Mutating an antibody Fv against a TipAS antibiotic-recognition domain

The starting design is an antibody Fv that sits on a largely helical surface of a TipAS antibiotic-recognition domain-containing protein from Eubacteriales. All structures and binding outcomes here are predictions, with no measured affinities behind them.

Target: MKGIVEQTELLTKHLTADLSRDTASPEVQEAVSNLIAFCEENNKGIDMGENYWPFTAESYQSNPIYIEVNDRKYGVGASKFIGNAIKEYIDRR

Starting design: VH: EVQLLESGGGLVQPGGSLRLSCAASGFTFSDYSMAWVRQAPGKGLEWVSRIGSIFGTTHYADSVKGRFTISRDNSKNTLYLQMNSLRAEDTAVYYCAGASYGSRSLSKRLPTDILAHWGQGTLVTVSS VL: DIQMTQSPSSLSASVGDRVTITCRASQSISKYLAWYQQKPGKAPKLLIYKASTLQTGVPSRFSGSGSGTEFSLTISGLQPDDFATYYCQQDYPEPLTFGQGTKVEIK

Structure prediction before any mutation:
């Protein structure tokens, strides 16, 4: 539990290391890929459903709680950056 | 059987406009990222544009930015390329291509688009 | 942008020969490289993806290898049907880019 939360935060911190980057760039997309792979591997084989990541991306972009929490944690604009980066990742698949 | 069929090519003057269509069948069109790839006569393949499956994010080659617009209508299983301000160097066969099929789990999908399905192409000639 | 450079630009070979085409990426693309075959007047056909995985229906005489920046396509026992132009392609970072092509001609 704590190890999973700590690693998720580390991967998110890496993803948000430079908010000026293009969200479609290889560096950002590799960071998104690592975060998604970690989350899916640590869901113990539970199928998260086809709508989980699209909904999560929308939440990062538009849910006020996501924006407040993640912007405080990772920098102003971080939540929308994460959401857009996930959207770019989804659309490449 | 997967099929992609381009249409709308033809002869057009420089500065003119043309709209290409690509009719898709034999697969779930809405699950696929779609692309346009062109090939000038006697030349190699050049990627033109792509559009994502879920959010419709669009990307363009620098040579066509601001002039070409990719779009899709999932209800009609159709991909489009609106080409404006055409130039002689846009003369090519234009191929519609579909990326690999995705899965519900993103970690099980290919991490990059591969162009698994291709149409036969439609010729666009830009000439005075 | 990632530049993809193929070698050679063309080659002549006989039926039964082993031929190797190389593709170099200007920066690492891991193993996310595809190979396509194109015959005159026809659409390209996917042969190999992820550097070494054969697409369904592709004869086993085709093989791919490499990772990072150096990749190759090998045809073992060239057949008359194999005379075509071959393209490598990456899409690990956008934009998607192709090599310039390698034409394989009959001797």

Binder residues carry H: for the heavy chain or L: for the light chain, and target residues have no prefix. Numbering runs sequentially along each chain rather than by an antibody scheme.

CDR-H2 surrounds Asp91 with hydrogen bonds, many from its backbone, while H:Phe55 lies against Pro54, Glu58, Lys87, Ile90 and Asp91. In CDR-H3, H:Leu106 nestles among Ile36, Trp53, Tyr89, Ile90 and Arg93, and the serines flanking it hydrogen-bond to Glu40. CDR-L3 reaches Pro26 and Arg92. Each mutant is compared with the parent sequence, meaning the best design so far.

What does H:F55Y, which adds a hydroxyl to the ring, do? Computed binding stays about level, and the parent sequence is kept. Tyrosine holds on to Lys87, Ile90 and Asp91 but gives up Pro54 and Glu58, while L:Glu94 gains a salt bridge to Arg92. The site appears to accept either aromatic ring in this setting.

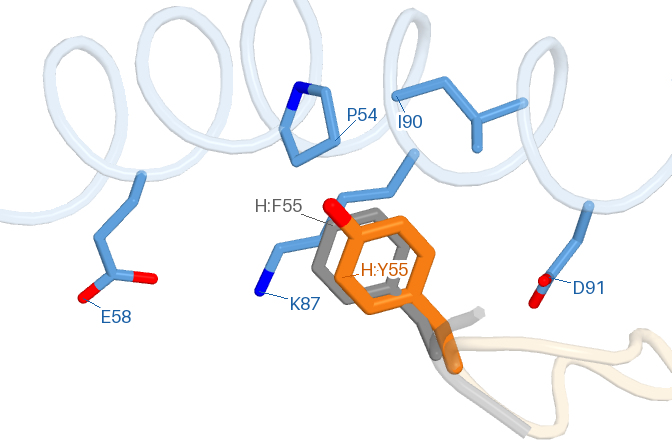
H:F55Y beside Pro54, Glu58, Lys87, Ile90 and Asp91, with the old side chain gray, the new one orange and target residues blue. These views use one predicted model apiece and draw its polar contacts as dashes; the discussion ignores those that don't recur across predictions.

How about H:S107N, a larger polar side chain in CDR-H3? There is little change in computed binding, so serine stays. It touches Ala37 and hydrogen-bonds to Glu40, whereas asparagine finds no lasting partner. The contacts do not explain why that loss costs so little.

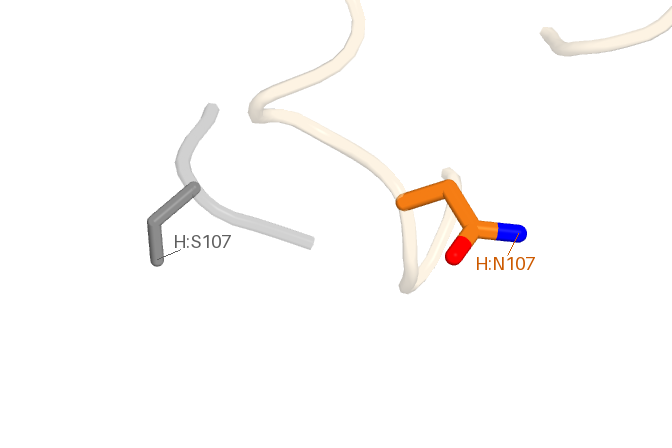
H:S107N, with the old binder laid onto the new pose and no target residue near enough to draw.

What happens when L:Y92Q replaces a ring in CDR-L3 with an amide? Computed binding goes up, and this mutant becomes the parent sequence. The tyrosine only grazes Glu30 and Arg92, and glutamine makes no consistent contact. Elsewhere H:Asp31 comes near Glu50, a pairing of like charges, so the contacts offer no clear reason for the gain.

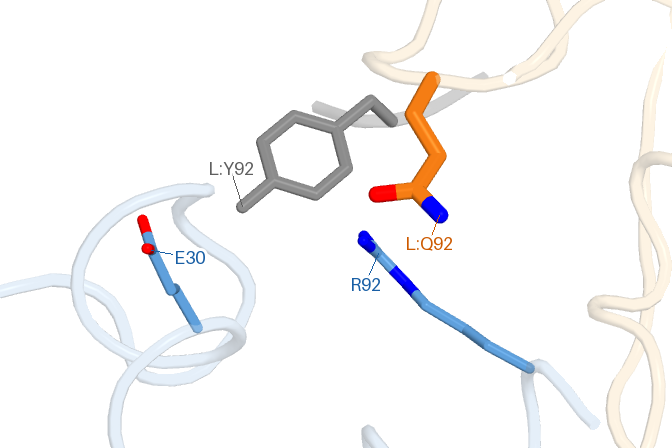
L:Y92Q with Glu30 and Arg92.

Where does H:Y101R/H:P111K/L:E94Y take the design? Up goes computed binding, and all three mutations are carried forward. H:Pro111 merely brushes Arg92 and Arg93, but the long, positive lysine forms a salt bridge with Glu30, hydrogen-bonds to Ser33 and rests on Tyr89. L:Tyr94 trades the glutamate's salt bridge to Arg92 for contact with Ala24, and H:Arg101 replaces an unengaged tyrosine with a positive charge near Arg93. The backbone bond of H:Leu106 moves from Glu40 to Tyr89, and H:Arg104 loses its bridge to Asp47. The lysine's contacts look favorable, but no mutation here is tested alone.

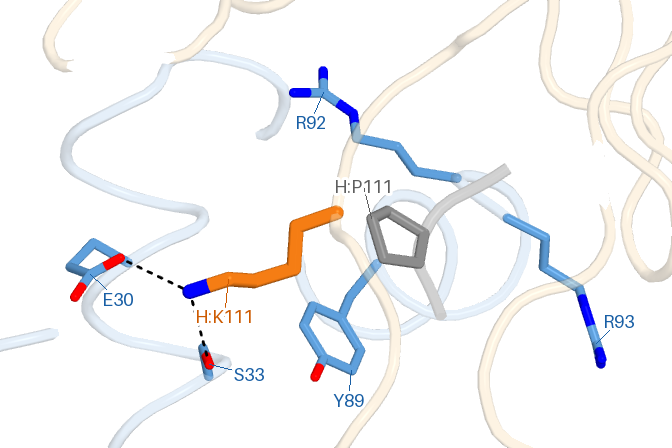
H:P111K among Glu30, Ser33, Tyr89, Arg92 and Arg93.

What would you expect from H:F55Q/H:R109N/H:T112I? Computed binding goes down sharply, and the mutant is dropped. In the parent, H:Phe55 covers the patch around Pro54 and Ile90, H:Arg109 bonds to the Ile90 backbone and lies along Arg93, and H:Thr112 is marginal. The mutant cannot be placed reliably on the target. Losing both the ring's flat surface and the arginine's reach is a plausible cause, though the effects cannot be separated.

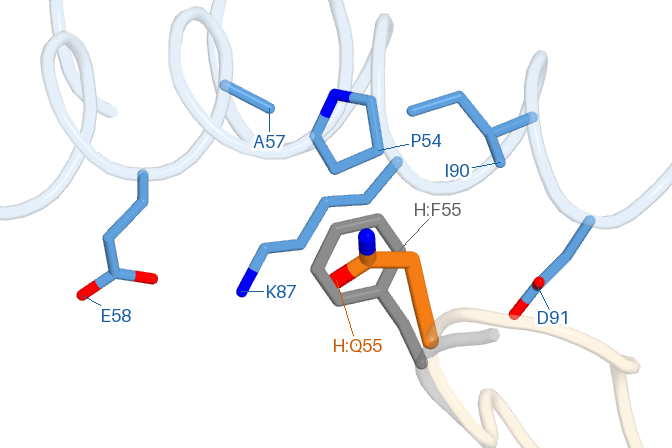
H:F55Q with Pro54, Ala57, Glu58, Lys87, Ile90 and Asp91.

How does CDR-H2 respond to H:R50W/H:G52N/H:S53D? The result is a large fall in computed binding, so the parent sequence stands. All three original residues face Asp91: H:Arg50 bonds to its backbone, H:Gly52 skims it, and H:Ser53 offers a backbone hydrogen bond. The mutant's pose is too uncertain to read. Added bulk and a negative charge beside a target aspartate may disrupt this close fit.

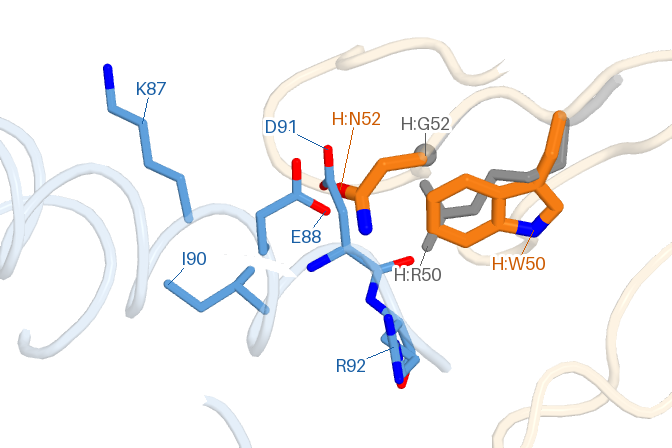
H:G52N and H:R50W laid onto the earlier design's pose, near Lys87, Glu88, Ile90, Asp91 and Arg92.

And if the mutations are H:R50Y/H:I54F/H:S105T? Computed binding goes down, and none is kept. H:Tyr50 preserves the bond to the Asp91 backbone and adds Arg92, H:Phe54 keeps Ile90 and adds Pro54, and H:Thr105 sits more firmly on Glu40 than serine does. However, H:Leu106 loses its bond to Tyr89, H:Lys111 leaves Tyr89 and nears the like charge of Arg92, and L:Tyr94 leaves Ala24. Extra local packing may come at the expense of the fit elsewhere.

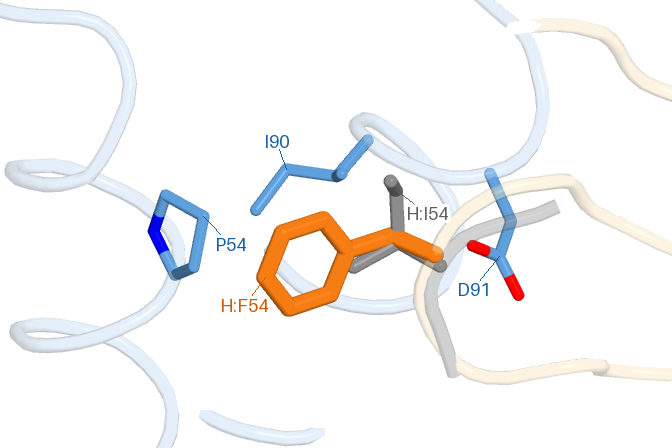
H:I54F next to Pro54, Ile90 and Asp91.

Does H:I54V, the removal of a single carbon, matter? It sends computed binding up, and valine enters the parent sequence. Like isoleucine, it touches Ile90 and bonds to Asp91 through its backbone. The added contact is in another loop, where H:Leu110 settles against Arg93. Perhaps the smaller side chain lets the Fv seat better, but its own contacts do not show why.

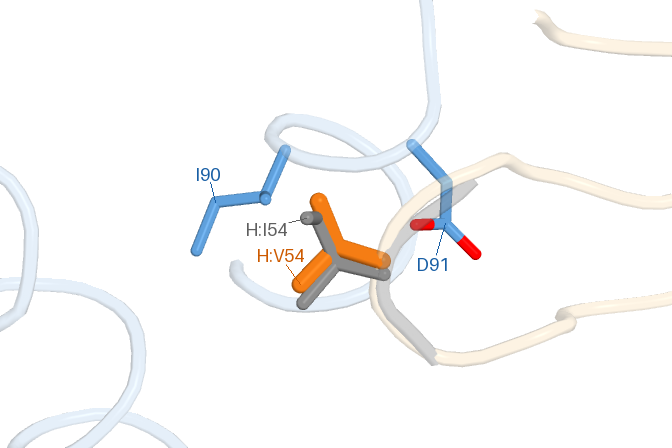
H:I54V next to Ile90 and Asp91.

What follows from H:F55S/H:L106I/H:K111G? Computed binding drops steeply, leaving the parent sequence in place. Serine removes the ring over Pro54 and Ile90, glycine removes the side chain on Tyr89, and isoleucine shifts the branch point of the residue fitted against Ile36, Trp53 and Ile90. No dependable pose emerges. Lost nonpolar packing is a reasonable guess, without singling out one position.

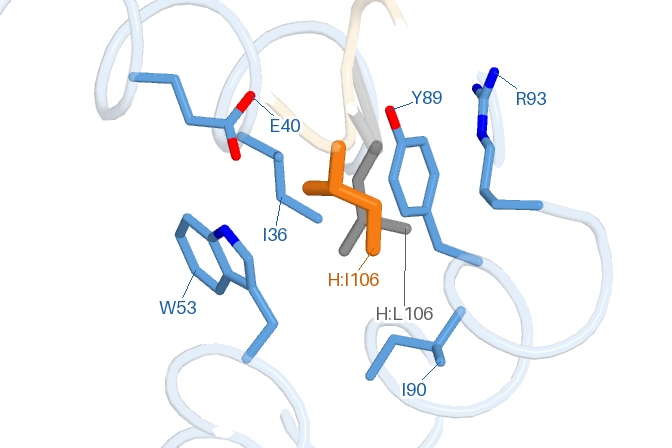
H:L106I among Ile36, Glu40, Trp53, Tyr89, Ile90 and Arg93.

How does H:R109Y/H:T112Y/L:Q92D fare around the target's C-terminal arginines? Computed binding declines, and the mutant is set aside. H:Arg109 bonds to the backbones of Ile90 and Arg92, and H:Thr112 pairs backbone to backbone with Arg93, while the tyrosines make only glancing contacts. L:Asp92 forms a salt bridge to Arg92 in place of glutamine's hydrogen bond and packing. H:Leu106 also slips off Ile36 and Ile90, so the new charge pair seems too little to cover the losses.

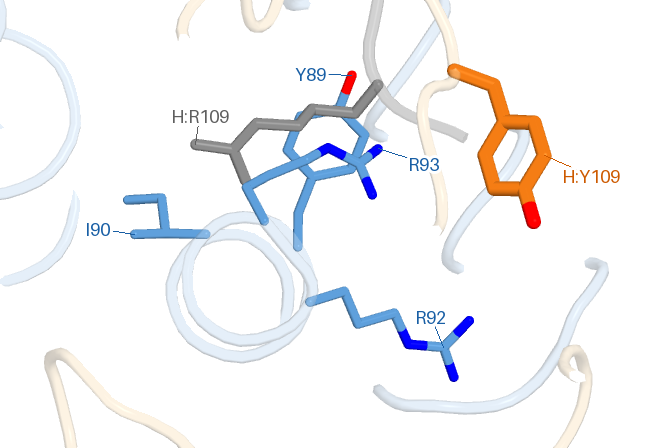
H:R109Y with Tyr89, Ile90, Arg92 and Arg93.

What if H:T57H/H:G102Q/H:S107K enlarges three small residues? Computed binding goes far down, and the parent sequence is unchanged. H:Thr57 normally touches Glu88 and bonds to Asp91 through both hydroxyl and backbone, H:Ser107 bonds to Glu40 beside Ala37, and H:Gly102 just reaches Arg93. The mutant has no trustworthy placement, so crowding and lost hydroxyl bonds remain inferences.

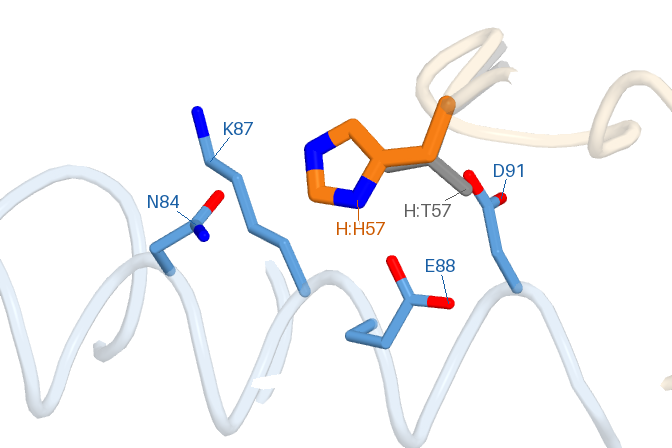
H:T57H near Asn84, Lys87, Glu88 and Asp91.

What comes of H:F55Y/H:S105T/H:I114L, each a swap for a close chemical relative? Computed binding falls a long way, and the mutations are discarded. H:Tyr55 retains most of the ring's contacts, though not Glu58. H:Thr105 loses serine's hydrogen bond to Glu40, and H:Leu114 loses isoleucine's hold on Arg93, against which H:Leu110 also stops packing. Since H:F55Y alone is neutral in an earlier parent, suspicion falls on the other two mutations or on the combination.

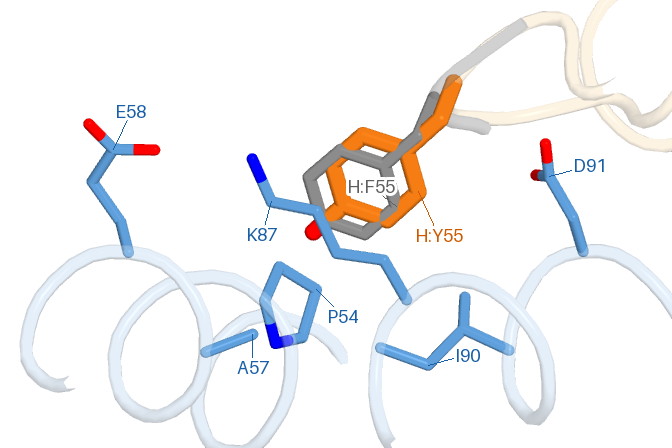
H:F55Y with Pro54, Ala57, Glu58, Lys87, Ile90 and Asp91.

Which way does H:V54E/H:S107L/H:L110Y move things? It moves computed binding down, so the parent sequence remains. H:Glu54 keeps valine's contacts but puts a charge beside nonpolar Ile90. H:Leu107 touches Glu40 without serine's hydrogen bond, and H:Tyr110 gives up both leucine's packing and its backbone bond with Arg93. H:Ser105 also releases Glu40, and H:Leu106 leaves Ile90. Any of these changes could contribute.

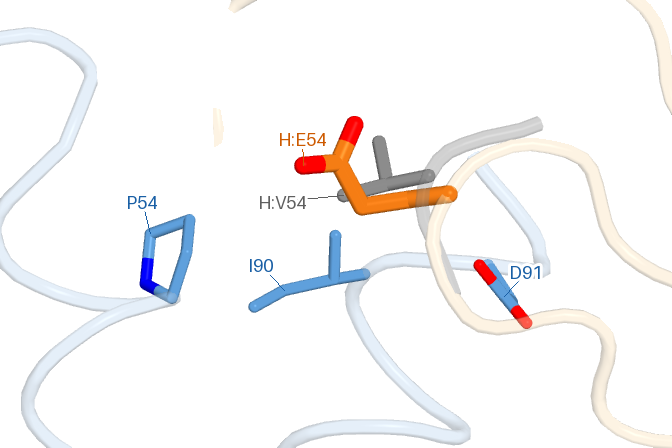
H:V54E beside Pro54, Ile90 and Asp91.

What about H:S105R on its own? Computed binding rises, and arginine joins the parent sequence. Serine's hydrogen bond to Glu40 becomes a salt bridge, and H:Leu106 regains its backbone bond to the same glutamate, although H:Leu110 no longer packs against Arg93. A flexible, positive side chain meeting an acidic helix residue is the likely source of the gain.

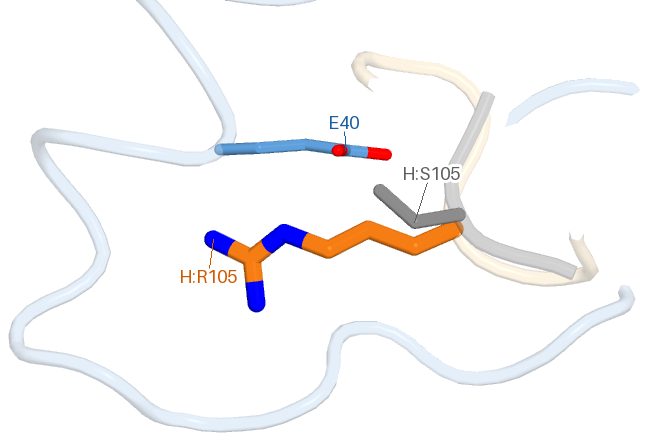
H:S105R with Glu40.

How does H:G56N, which adds a side chain in CDR-H2, turn out? Computed binding goes down, and glycine is retained. The backbone bond to Asp91 survives, and CDR-L3 gains backbone bonds to Arg92. But H:Leu106 loses its bond to Glu40, H:Ile114 leaves Arg93, and the charge of H:Arg109 approaches that arginine. Glycine may permit a loop shape on which the wider fit depends.

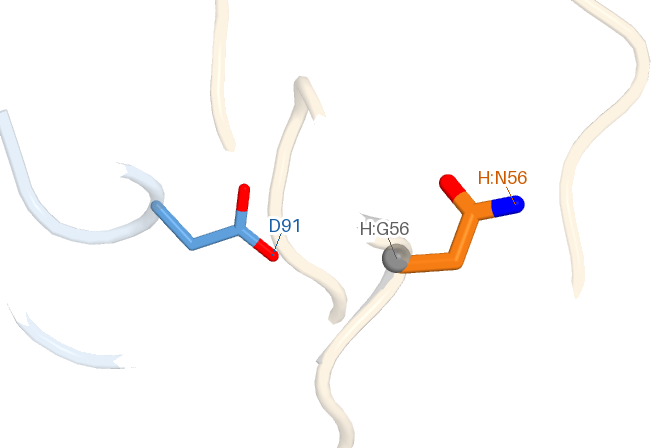
H:G56N beside Asp91.

Does a nonpolar side chain there, H:G56V, behave differently? Computed binding is again lower, and the parent sequence stays. Valine also keeps the backbone bond to Asp91, while neighboring H:Thr57 loses contact with Lys87. With both a polar and a nonpolar replacement disfavored, glycine's small size or backbone freedom is probably what counts.

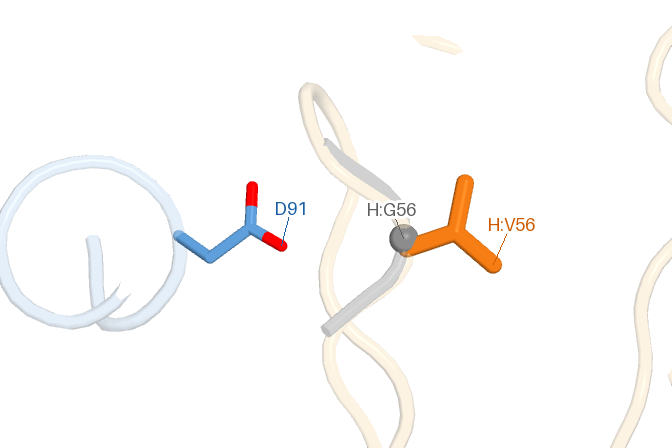
H:G56V beside Asp91.

The best design overall carries H:I54V/H:Y101R/H:S105R/H:P111K/L:Y92Q/L:E94Y. Its computed binding is far above that of the starting design, and its interface is predicted with confidence.

Final design: VH: EVQLLESGGGLVQPGGSLRLSCAASGFTFSDYSMAWVRQAPGKGLEWVSRIGSVFGTTHYADSVKGRFTISRDNSKNTLYLQMNSLRAEDTAVYYCAGASRGSRRLSKRLKTDILAHWGQGTLVTVSS VL: DIQMTQSPSSLSASVGDRVTITCRASQSISKYLAWYQQKPGKAPKLLIYKASTLQTGVPSRFSGSGSGTEFSLTISGLQPDDFATYYCQQDQPYPLTFGQGTKVEIK

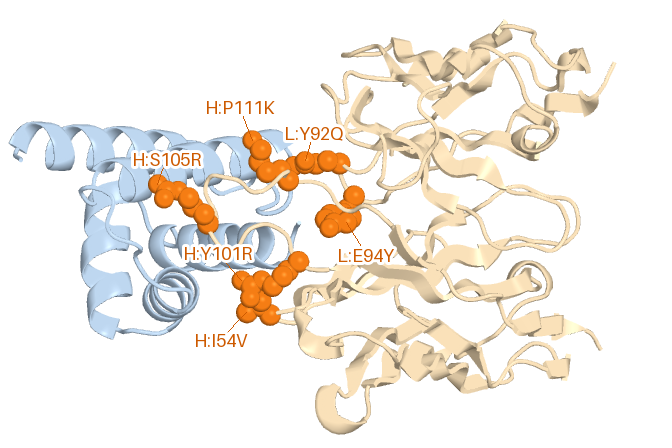
The whole final complex, with the target pale blue, the binder pale orange and side chains that differ from the start as orange spheres.

What, then, does this target want from a binder? The predictions favor a compact CDR-H2 that rings Asp91 with hydrogen bonds: a small nonpolar residue at H:54 against Ile90, an aromatic ring at H:55, glycine at H:56 and the threonine hydroxyl at H:57. In CDR-H3, they favor arginine at H:105 opposite Glu40, next to H:Leu106 in the hydrophobic patch of Ile36, Trp53 and Ile90. Lysine at H:111 complements Glu30 and Tyr89, though its support comes from combined mutations. The target's C-terminal end is held by the long side chain of H:Arg109, the backbones of H:Leu110 and H:Thr112, and the packing of H:Ile114, while glutamine is preferred to tyrosine at L:92.

The predictions argue against replacing H:Gly56. They also disfavor combinations that strip the H:55 ring, crowd Asp91 with bulk or negative charge, or put tyrosines into the stretch of CDR-H3 that holds Arg93. Even conservative swaps can lower computed binding when made together, so a new contact is best weighed against what the rest of the interface gives up.